Mutations in an antibody Fv modelled against a DUF4326 domain-containing protein

The target is a DUF4326 domain-containing protein from Candidatus Chloroploca.

Target sequence: MGQHRRITVVHQRAITAQPGDHYIGRPSPLGNPFVIGRDGTRAEVIARYRTWLQTHVAAGPGNRVYDELQRLRARAHQHPLRLVCWCAPLPCHGDVIAEVLRDGMPGSK

Starting Fv, numbered sequentially along each chain: VH: QVQLQQSGPELVRPGASVKMSCKASGYTFTDDWMHWVKQRPGQALEWIGMINPGVDTITLNQKFRGKATLNVDKSSNTAYMQLSSLTSEDSAVYYCARLTLDSAYWGQGTTLTVSS VL: DIQMTQSPASLSASVGETVTITCRASENVLNLVTWYQQKQGKSPQLLVYNANELAEGVPSRFSGSGSGTQFSLKINSLQPEDFGGYFCQHYSEDDTTFGGGTKLEVK

Computed backbone of the complex, before any changes:
């Protein structure tokens, strides 16, 4: 807890760009591959994203999702981190990313 | 190196359907969206849609709903696009592309000619 | 849906001149704008990403600028190989939008 700065999820339209903002929408590595409506309700899509993200974390270093999370984790130790999406303040995949960054990752230093 | 190899040119009649392919190599096929883009001669690029090969999610430009169908074959690392009910307006070069925030890899294009 | 309005549609210039091409987004897109060059008969090639980052191998006479809704591609000291087509692009969660293009011709 004391190792991490504040991590927030912000809507792309609601901010002026700042250094250190990190876009998490498509087609970034952390972009949500599931579509609300087609792949379920908002809650179902977020649950699917959680499982999808956890699978990539468990696969460890060398996959693009894990490596991007590791980069964000290192950044969050030094500065507050704003995860930029298209969906905040509604619940979204950004909330799942923030949980993973706070909780730690296997194989990270 | 990332490479996208597209199928060869197609000459078809109005009303027919055509299926074109895009074989990917040099990266993990299921990690990134595959995009499809139309370009008529002398015209701007027009985005058709994209497919995530890892989870089979498709997003299409509304203009192409009912016209374009996107699919993948993960065992051969190949993306497919089918165009239906062809008209002369469908004559164009069609590209597949792997577009990320900081890179872009385009296939060489497939020329479709729809003629009477 | 975000619209990208690119201008001018065509531009004539001489080797050695400096030119600027612009794109306007219909709403705030932060720095999520990409520029491509496209020679006749060829696939697009990446020039600039994140509004102002040069892609690998792109000469330093190219530069991108802007944020929010106004973006520019500048080409200093035009070379013969710079004539051709130029496009801006923005992507969002569900969509990808290209500008209408600029044809850069030798005068």
């Amino acid at each position: 807890m004391g190792q991490h700065r504040r991590i927030t999820v912000v809507h792309q339209r609601a901010i002026t760009a700042q250094p250190g903002d990190h876009y998490i929408g498509r087609p970034s590595p952390l972009g949500n591959p599931f579509v609300i409506g087609r792949d379920g309700t908002r809650a179902e899509v977020i649950a699917r994203y959680r499982t999808w993200l956890q699978t990539h974390v468990a696969a460890g270093p060398g996959n693009r999702v894990y490596d991007e999370l590791q980069r964000l984790r290192a950044r969050a130790h030094q500065h507050p981190l704003r995860l930029v999406c298209w969906c905040a303040p509604l619940p979204c995949h950004g909330d799942v990313i923030a949980e993973v960054l706070r909780d730690g990752m296997p194989g990270s230093k | 190196q990332v490479q996208l190899q597209q199928s060869g040119p197609e000459l078809v009649r109005p009303g027919a359907s055509v299926k074109m392919s895009c074989k990917a190599s040099g990266y993990t096929f299921t990690d990134d969206w595959m995009h499809w883009v139309k370009q008529r001669p002398g015209q701007a690029l027009e985005w058709i849609g994209m497919i995530n090969p890892g989870v089979d999610t498709i997003t299409l430009n509304q203009k192409f709903r009912g016209k374009a169908t996107l699919n993948v074959d993960k065992s051969s690392n190949t993306a497919y696009m089918q165009l239906s009910s062809l008209t002369s307006e469908d004559s164009a070069v069609y590209y597949c592309a792997r577009l990320t925030l900081d890179s872009a890899y385009w296939g060489q294009g497939t020329t479709l000619t729809v003629s009477s | 849906d975000i619209q990208m309005t690119q201008s001018p549609a065509s531009l004539s210039a001489s080797v050695g001149e400096t030119v600027t091409i612009t794109c306007r987004a219909s709403e705030n897109v932060l720095n999520l704008v990409t520029w491509y060059q496209q020679k006749q008969g060829k696939s697009p090639q990446l020039l600039v990403y994140n509004a102002n980052e040069l892609a690998e191998g792109v000469p330093s006479r190219f530069s991108g600028s802007g944020s929010g809704t106004q973006f520019s591609l500048k080409i200093n000291s035009l070379q013969p190989e710079d004539f051709g087509g130029y496009f801006c692009q923005h992507y969002s969660e569900d969509d990808t939008t290209f500008g209408g293009g600029t044809k850069l011709e030798v005068k």

Binding has not been measured, and all structures and outcomes described here are computed predictions.

The first step combines VL S92R and D94G, and the predicted result for binding is parity with the starting sequence. In CDR-L3, R92 keeps the serine's packing against target W86 but brings a positive charge near target R13, while G94 gives up the salt bridge to target R26. The contacts do not explain why these changes are tolerated. Neither is retained.

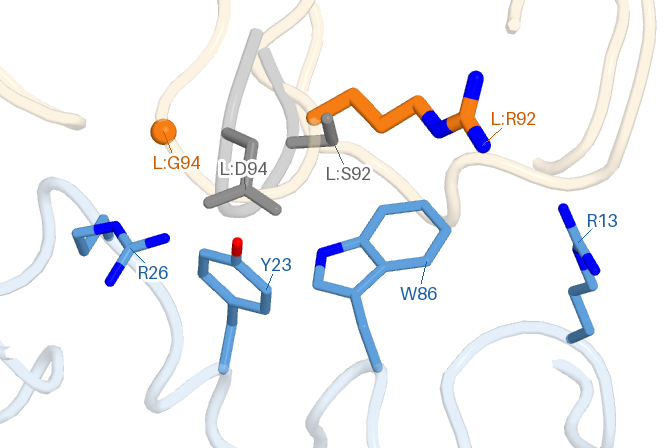
VL S92R and D94G near target R13, Y23, R26 and W86, with old side chains gray, new ones orange and target residues blue. Here and below, any dashes link polar atoms that lie close in one sampled model; the text follows the consensus of the predictions, so the two can differ.

Once VH D32Y and T100D are introduced, the Fv is predicted to bind more tightly. In CDR-H1, Y32 replaces a salt bridge to target R64 with a hydrogen bond and packing, as suits an aromatic ring beside arginine. Position 100 in CDR-H3 remains peripheral. The VH D31 backbone gains a hydrogen bond to R64, VH R98 no longer lies near that like charge, and VL E93 forms a salt bridge with target R26. Better accommodation of R64 may explain the gain, though the mutations are not tested separately. Both enter the parent sequence.

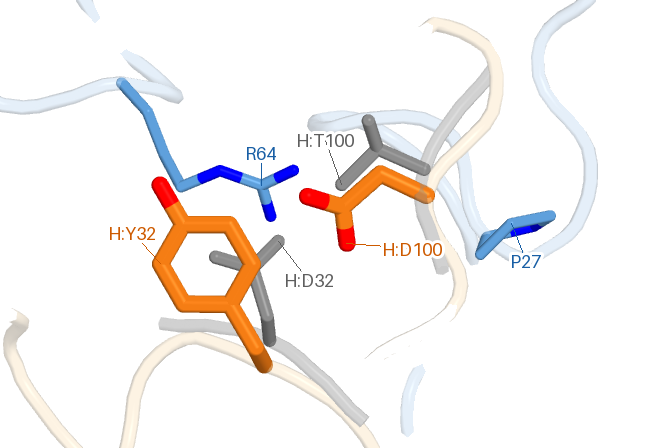
VH D32Y and T100D with target P27 and R64.

With VH L99Y and VL V29S, the modelled hold on the target loosens. Old and new residues alike only graze the target, VH 99 at P27 and VL 29 at Q12. VH D100 gains a salt bridge to target R64, while VL L30 loses its packing on target I15. An indirect effect on loop shape is possible, and the parent sequence stands.

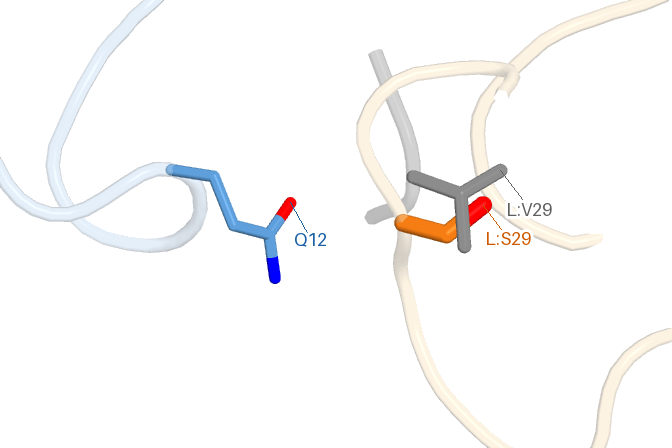
VL V29S beside target Q12.

The pair VH W33Q and I58Q is classed as reducing predicted affinity. W33 packs against target R26 and P33, whereas glutamine scarcely reaches R26 and P27. In CDR-H2, Q58 makes a backbone hydrogen bond to target R38, but VH T57 loses its packing on target P33 and V35 and its hydrogen bond to target D39. Removal of the broad indole surface is a plausible cause, and the pair is discarded.

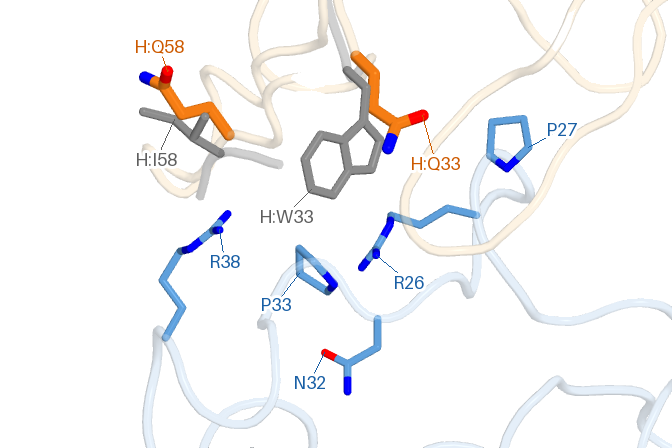
VH W33Q and I58Q with target R26, P27, N32, P33 and R38.

VH V55Q makes predicted binding weaker. Glutamine still lies against target P33 and F34, but nearby VH T57 loses its contacts with target V35 and D39. A longer, polar side chain seems to suit this nonpolar patch less well and may displace CDR-H2, so valine stays.

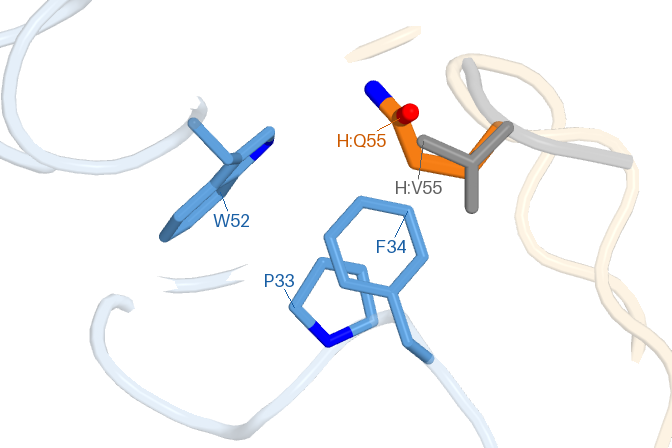
VH V55Q with target P33, F34 and W52.

Carrying VL V29F, the Fv is probably a stronger binder than the parent sequence. Phenylalanine, like valine, makes only marginal contact with target Q12. The changes occur beside it in CDR-L1, where the L30 backbone gains a hydrogen bond to Q12, while VL N28 and L30 lose contact with target I15. The larger residue may act by repositioning the loop. V29F is carried forward.

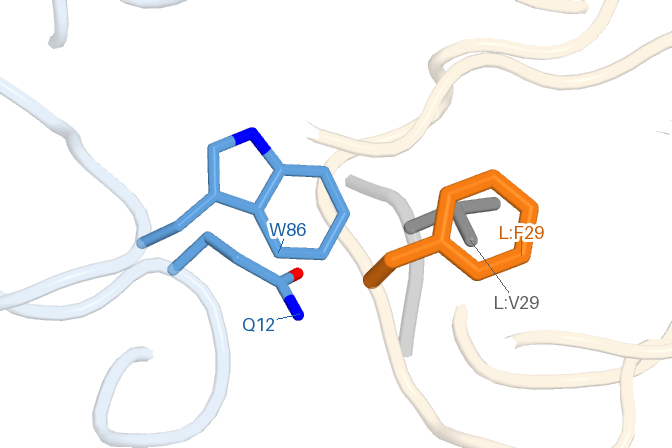
VL V29F with target Q12 and W86.

For VL F29A with D94T, the binding prediction is a loss relative to the parent sequence. A29 is as peripheral as F29, but the backbone hydrogen bond from VL L30 to target Q12 disappears. T94 cannot maintain the salt bridge to target R26. Because that bridge was lost without a net penalty in the first step, the smaller residue at position 29 is the likelier cause, although it is not isolated. Neither mutation is kept.

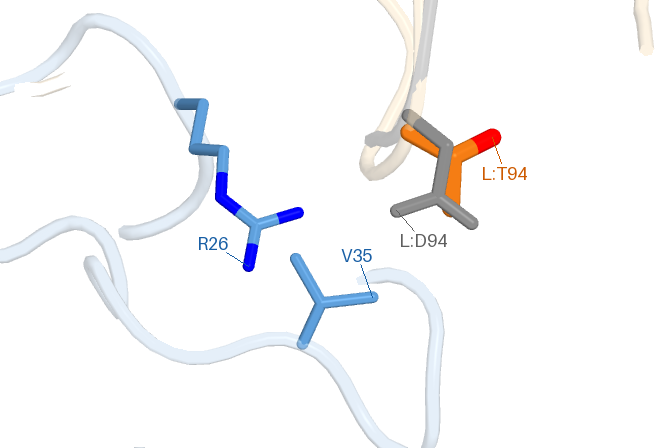
VL D94T with target R26 and V35.

Once VL L32V and E93S are in place, the Fv becomes a weaker binder in the model. The shorter V32 largely withdraws from target Y23, against which leucine packs. S93 preserves the backbone hydrogen bond to target R26 and the packing on target W86, but offers no negative charge near the arginine. Either change could contribute, and both are dropped.

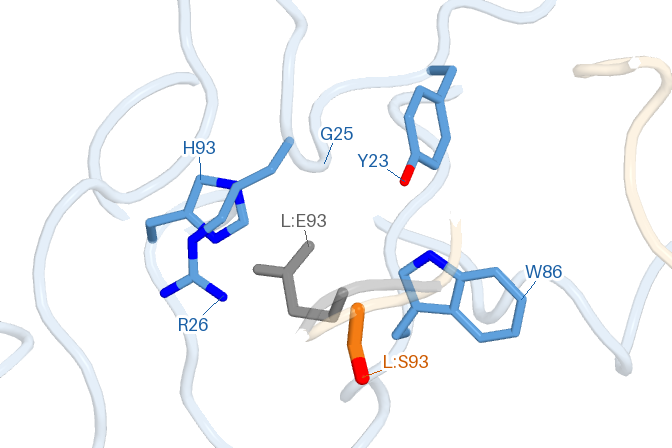
VL E93S among target Y23, G25, R26, W86 and H93.

With VH L99Q and L101F, the predicted hold on the target loosens sharply. Position 99 stays at the margin of target P27. L101 fits against target Y23, P27 and S28, whereas phenylalanine keeps only Y23 and S28, and the framework residue VL I2 loses its packing on target W86. New contacts from VH M50, VH D100 and VL E93, to target R26, R64 and G25 respectively, evidently do not compensate. The parent sequence is unchanged.

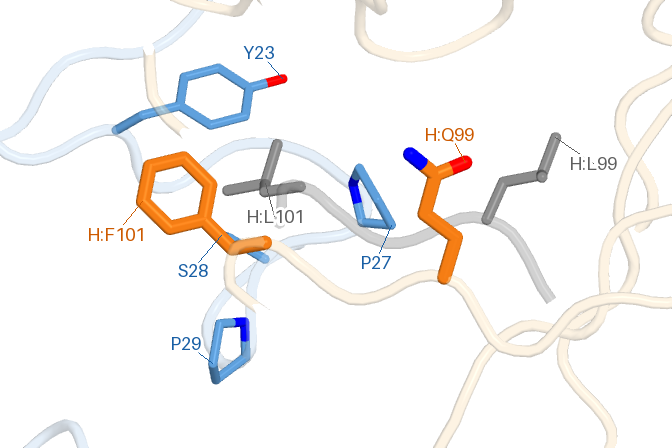
VH L101F and L99Q with target Y23, P27, S28 and P29.

VL E93W is classed as strongly affinity-reducing in the prediction. Tryptophan still packs on target W86, but the backbone hydrogen bond to target R26 is lost, as is the salt bridge between VL D94 and R26. The bulky, uncharged ring probably disturbs the way CDR-L3 meets this arginine, and glutamate is retained.

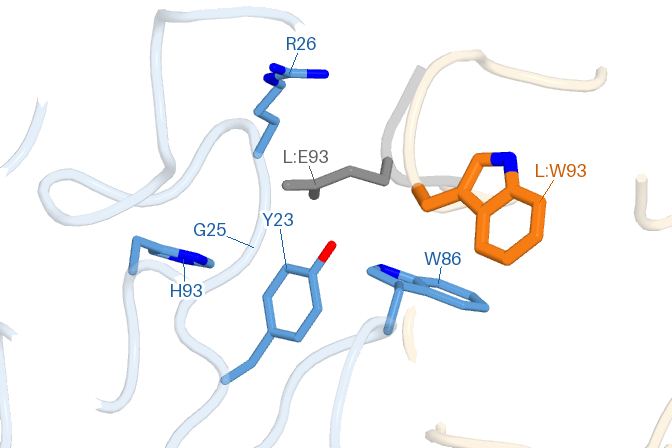
VL E93W among target Y23, G25, R26, W86 and H93.

VH L101F alone makes computed binding much weaker. Packing on target P27 is again lost, together with the contact between VL I2 and target W86, although VL Y91 now packs on target Y23. This mutation is therefore sufficient for a large loss without L99Q. The rigid ring appears to fit poorly where branched leucine fits well, and it is not adopted.

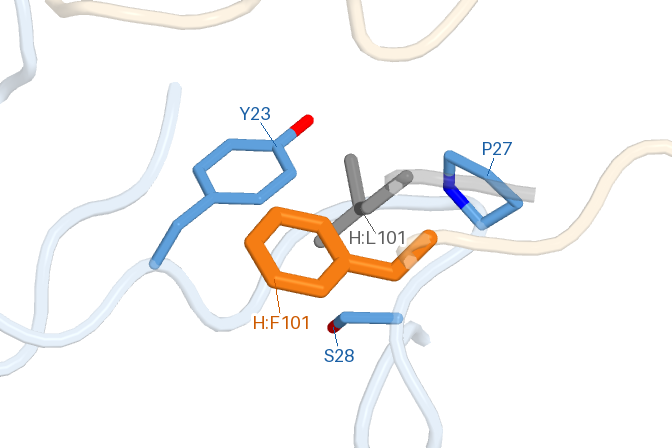
VH L101F with target Y23, P27 and S28.

Carrying VL E93D, the Fv is expected to bind about as well as the parent sequence. Aspartate keeps the backbone hydrogen bond to target R26 and the packing on target W86. It also packs on R26, forms a salt bridge with it and hydrogen-bonds to its backbone, contacts that glutamate makes in some models too. Either acid seems to serve, and E93 remains.

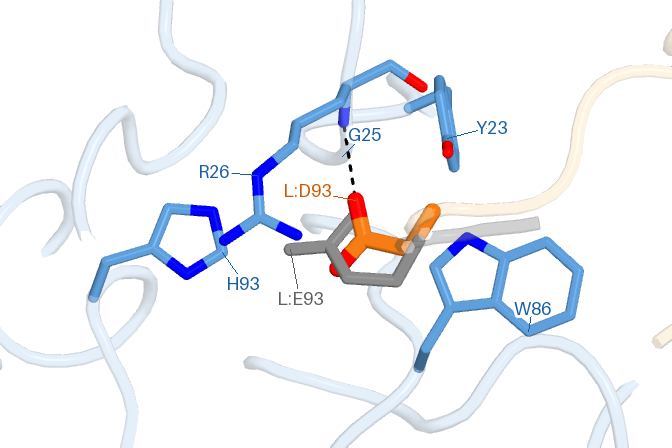
VL E93D among target Y23, G25, R26, W86 and H93.

When VL L30G and Y91R are examined together, the result is a loss of predicted binding. Glycine gives up the leucine's packing on target A17, Y23 and V84 and the backbone hydrogen bond to target Q12. R91 packs on target P27 as tyrosine does. VL F29 now meets target R13 and W86, and VL E93 meets target G25, but VL I2 and S92 lose W86. The vacated hydrophobic patch is a likely cost, though R91 may contribute. The pair is set aside.

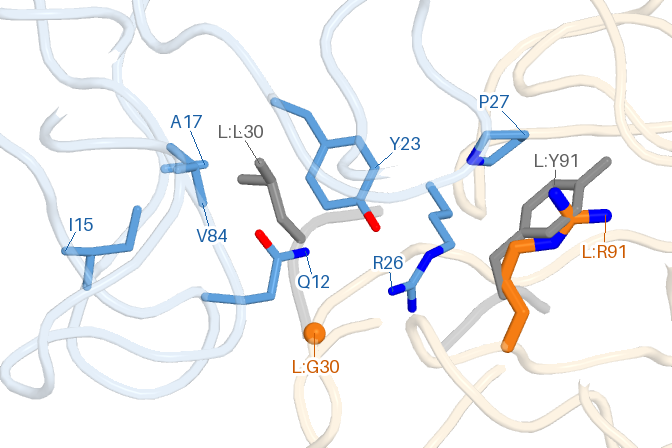
VL L30G and Y91R with target Q12, I15, A17, Y23, R26, P27 and V84.

Introducing VH T57S and VL Y91F yields a tighter binder in the model. S57 keeps the hydrogen bonds to the target P33 backbone and to target D39, while shedding the threonine's packing on P33 and target V35. F91 packs on target P27 as before, now without a hydroxyl. These contacts do not readily explain the gain or assign it to either mutation. Both join the parent sequence.

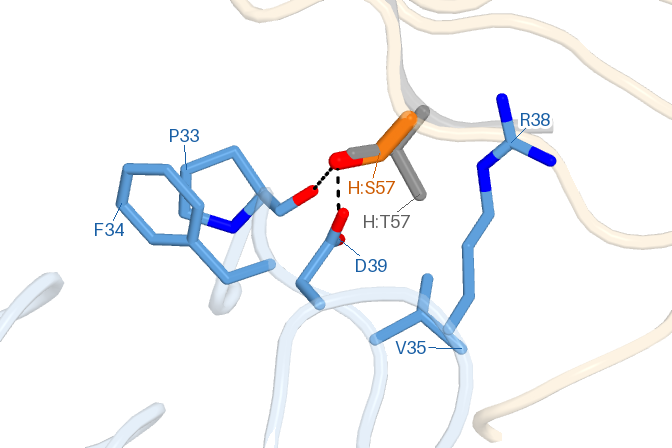
VH T57S with target P33, F34, V35, R38 and D39.

With VH V55F and D56V, the hold on the target is predicted to loosen. F55 keeps the packing on target P33 and F34 and also reaches target W52, while position 56 stays only lightly in contact with target R38. The added contact brings no net benefit, perhaps because the ring crowds the site or because an acid near R38 is removed. Neither mutation is retained.

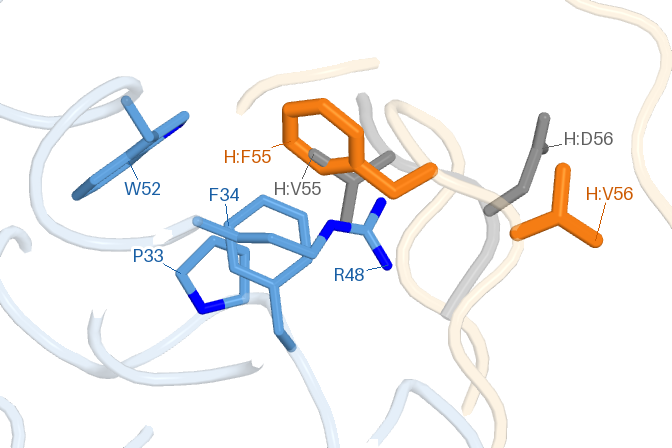
VH V55F and D56V with target P33, F34, R48 and W52.

The combination of VH S57T and VL E93S is classed as lowering predicted affinity. T57 keeps the serine's hydrogen bonds and packs on target V35, while VH T59 loses that contact. S93 still packs on target W86, but of the glutamate's interactions with target R26 only the hydrogen bond from its own backbone survives. Both variants containing E93S fare worse, which suggests that the acid matters, although neither isolates it. The parent sequence stands.

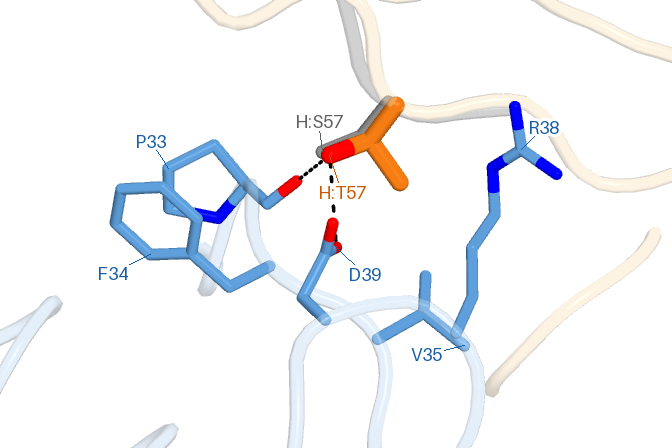
VH S57T with target P33, F34, V35, R38 and D39.

The best design carries VH D32Y, T57S and T100D with VL V29F and Y91F. It is predicted to bind far better than the starting Fv, and its modelled interface is confident.

Final sequence: VH: QVQLQQSGPELVRPGASVKMSCKASGYTFTDYWMHWVKQRPGQALEWIGMINPGVDSITLNQKFRGKATLNVDKSSNTAYMQLSSLTSEDSAVYYCARLDLDSAYWGQGTTLTVSS VL: DIQMTQSPASLSASVGETVTITCRASENFLNLVTWYQQKQGKSPQLLVYNANELAEGVPSRFSGSGSGTQFSLKINSLQPEDFGGYFCQHFSEDDTTFGGGTKLEVK

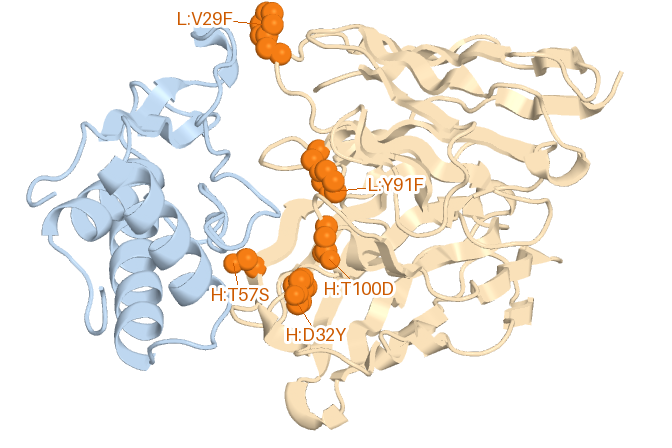
The whole final complex, with the target pale blue, the Fv pale orange and side chains that differ from the start as orange spheres.

The predictions favor a binder that surrounds the target's R26–P27 segment with closely fitting side chains. These are leucine at VH 101 against Y23, P27 and S28, tryptophan at VH 33 against R26 and P33, and phenylalanine at VL 91 against P27. An acid at VL 93, either glutamate or aspartate, suits R26, while the salt bridge from VL D94 appears less critical. Leucines at VL 30 and 32 cover target Y23, and phenylalanine at VL 29 seems to help indirectly. VL I2, H90, S92 and E93 pack on target W86, and VL E27 pairs with target R13.

Elsewhere, the predictions favor a compact nonpolar residue at VH 55 against target P33 and F34, a small hydroxyl-bearing residue at VH 57 for the P33 backbone and D39, and tyrosine at VH 32 beside target R64, accompanied by VH D100. Support for VH 32, 57 and 100 and VL 91 comes only from paired mutations. The clearest changes to avoid are phenylalanine at VH 101 and tryptophan at VL 93, followed by glutamine at VH 55. Variants with smaller residues at VH 33 or VL 29, 30 or 32 also fare worse in the models, though always alongside another mutation.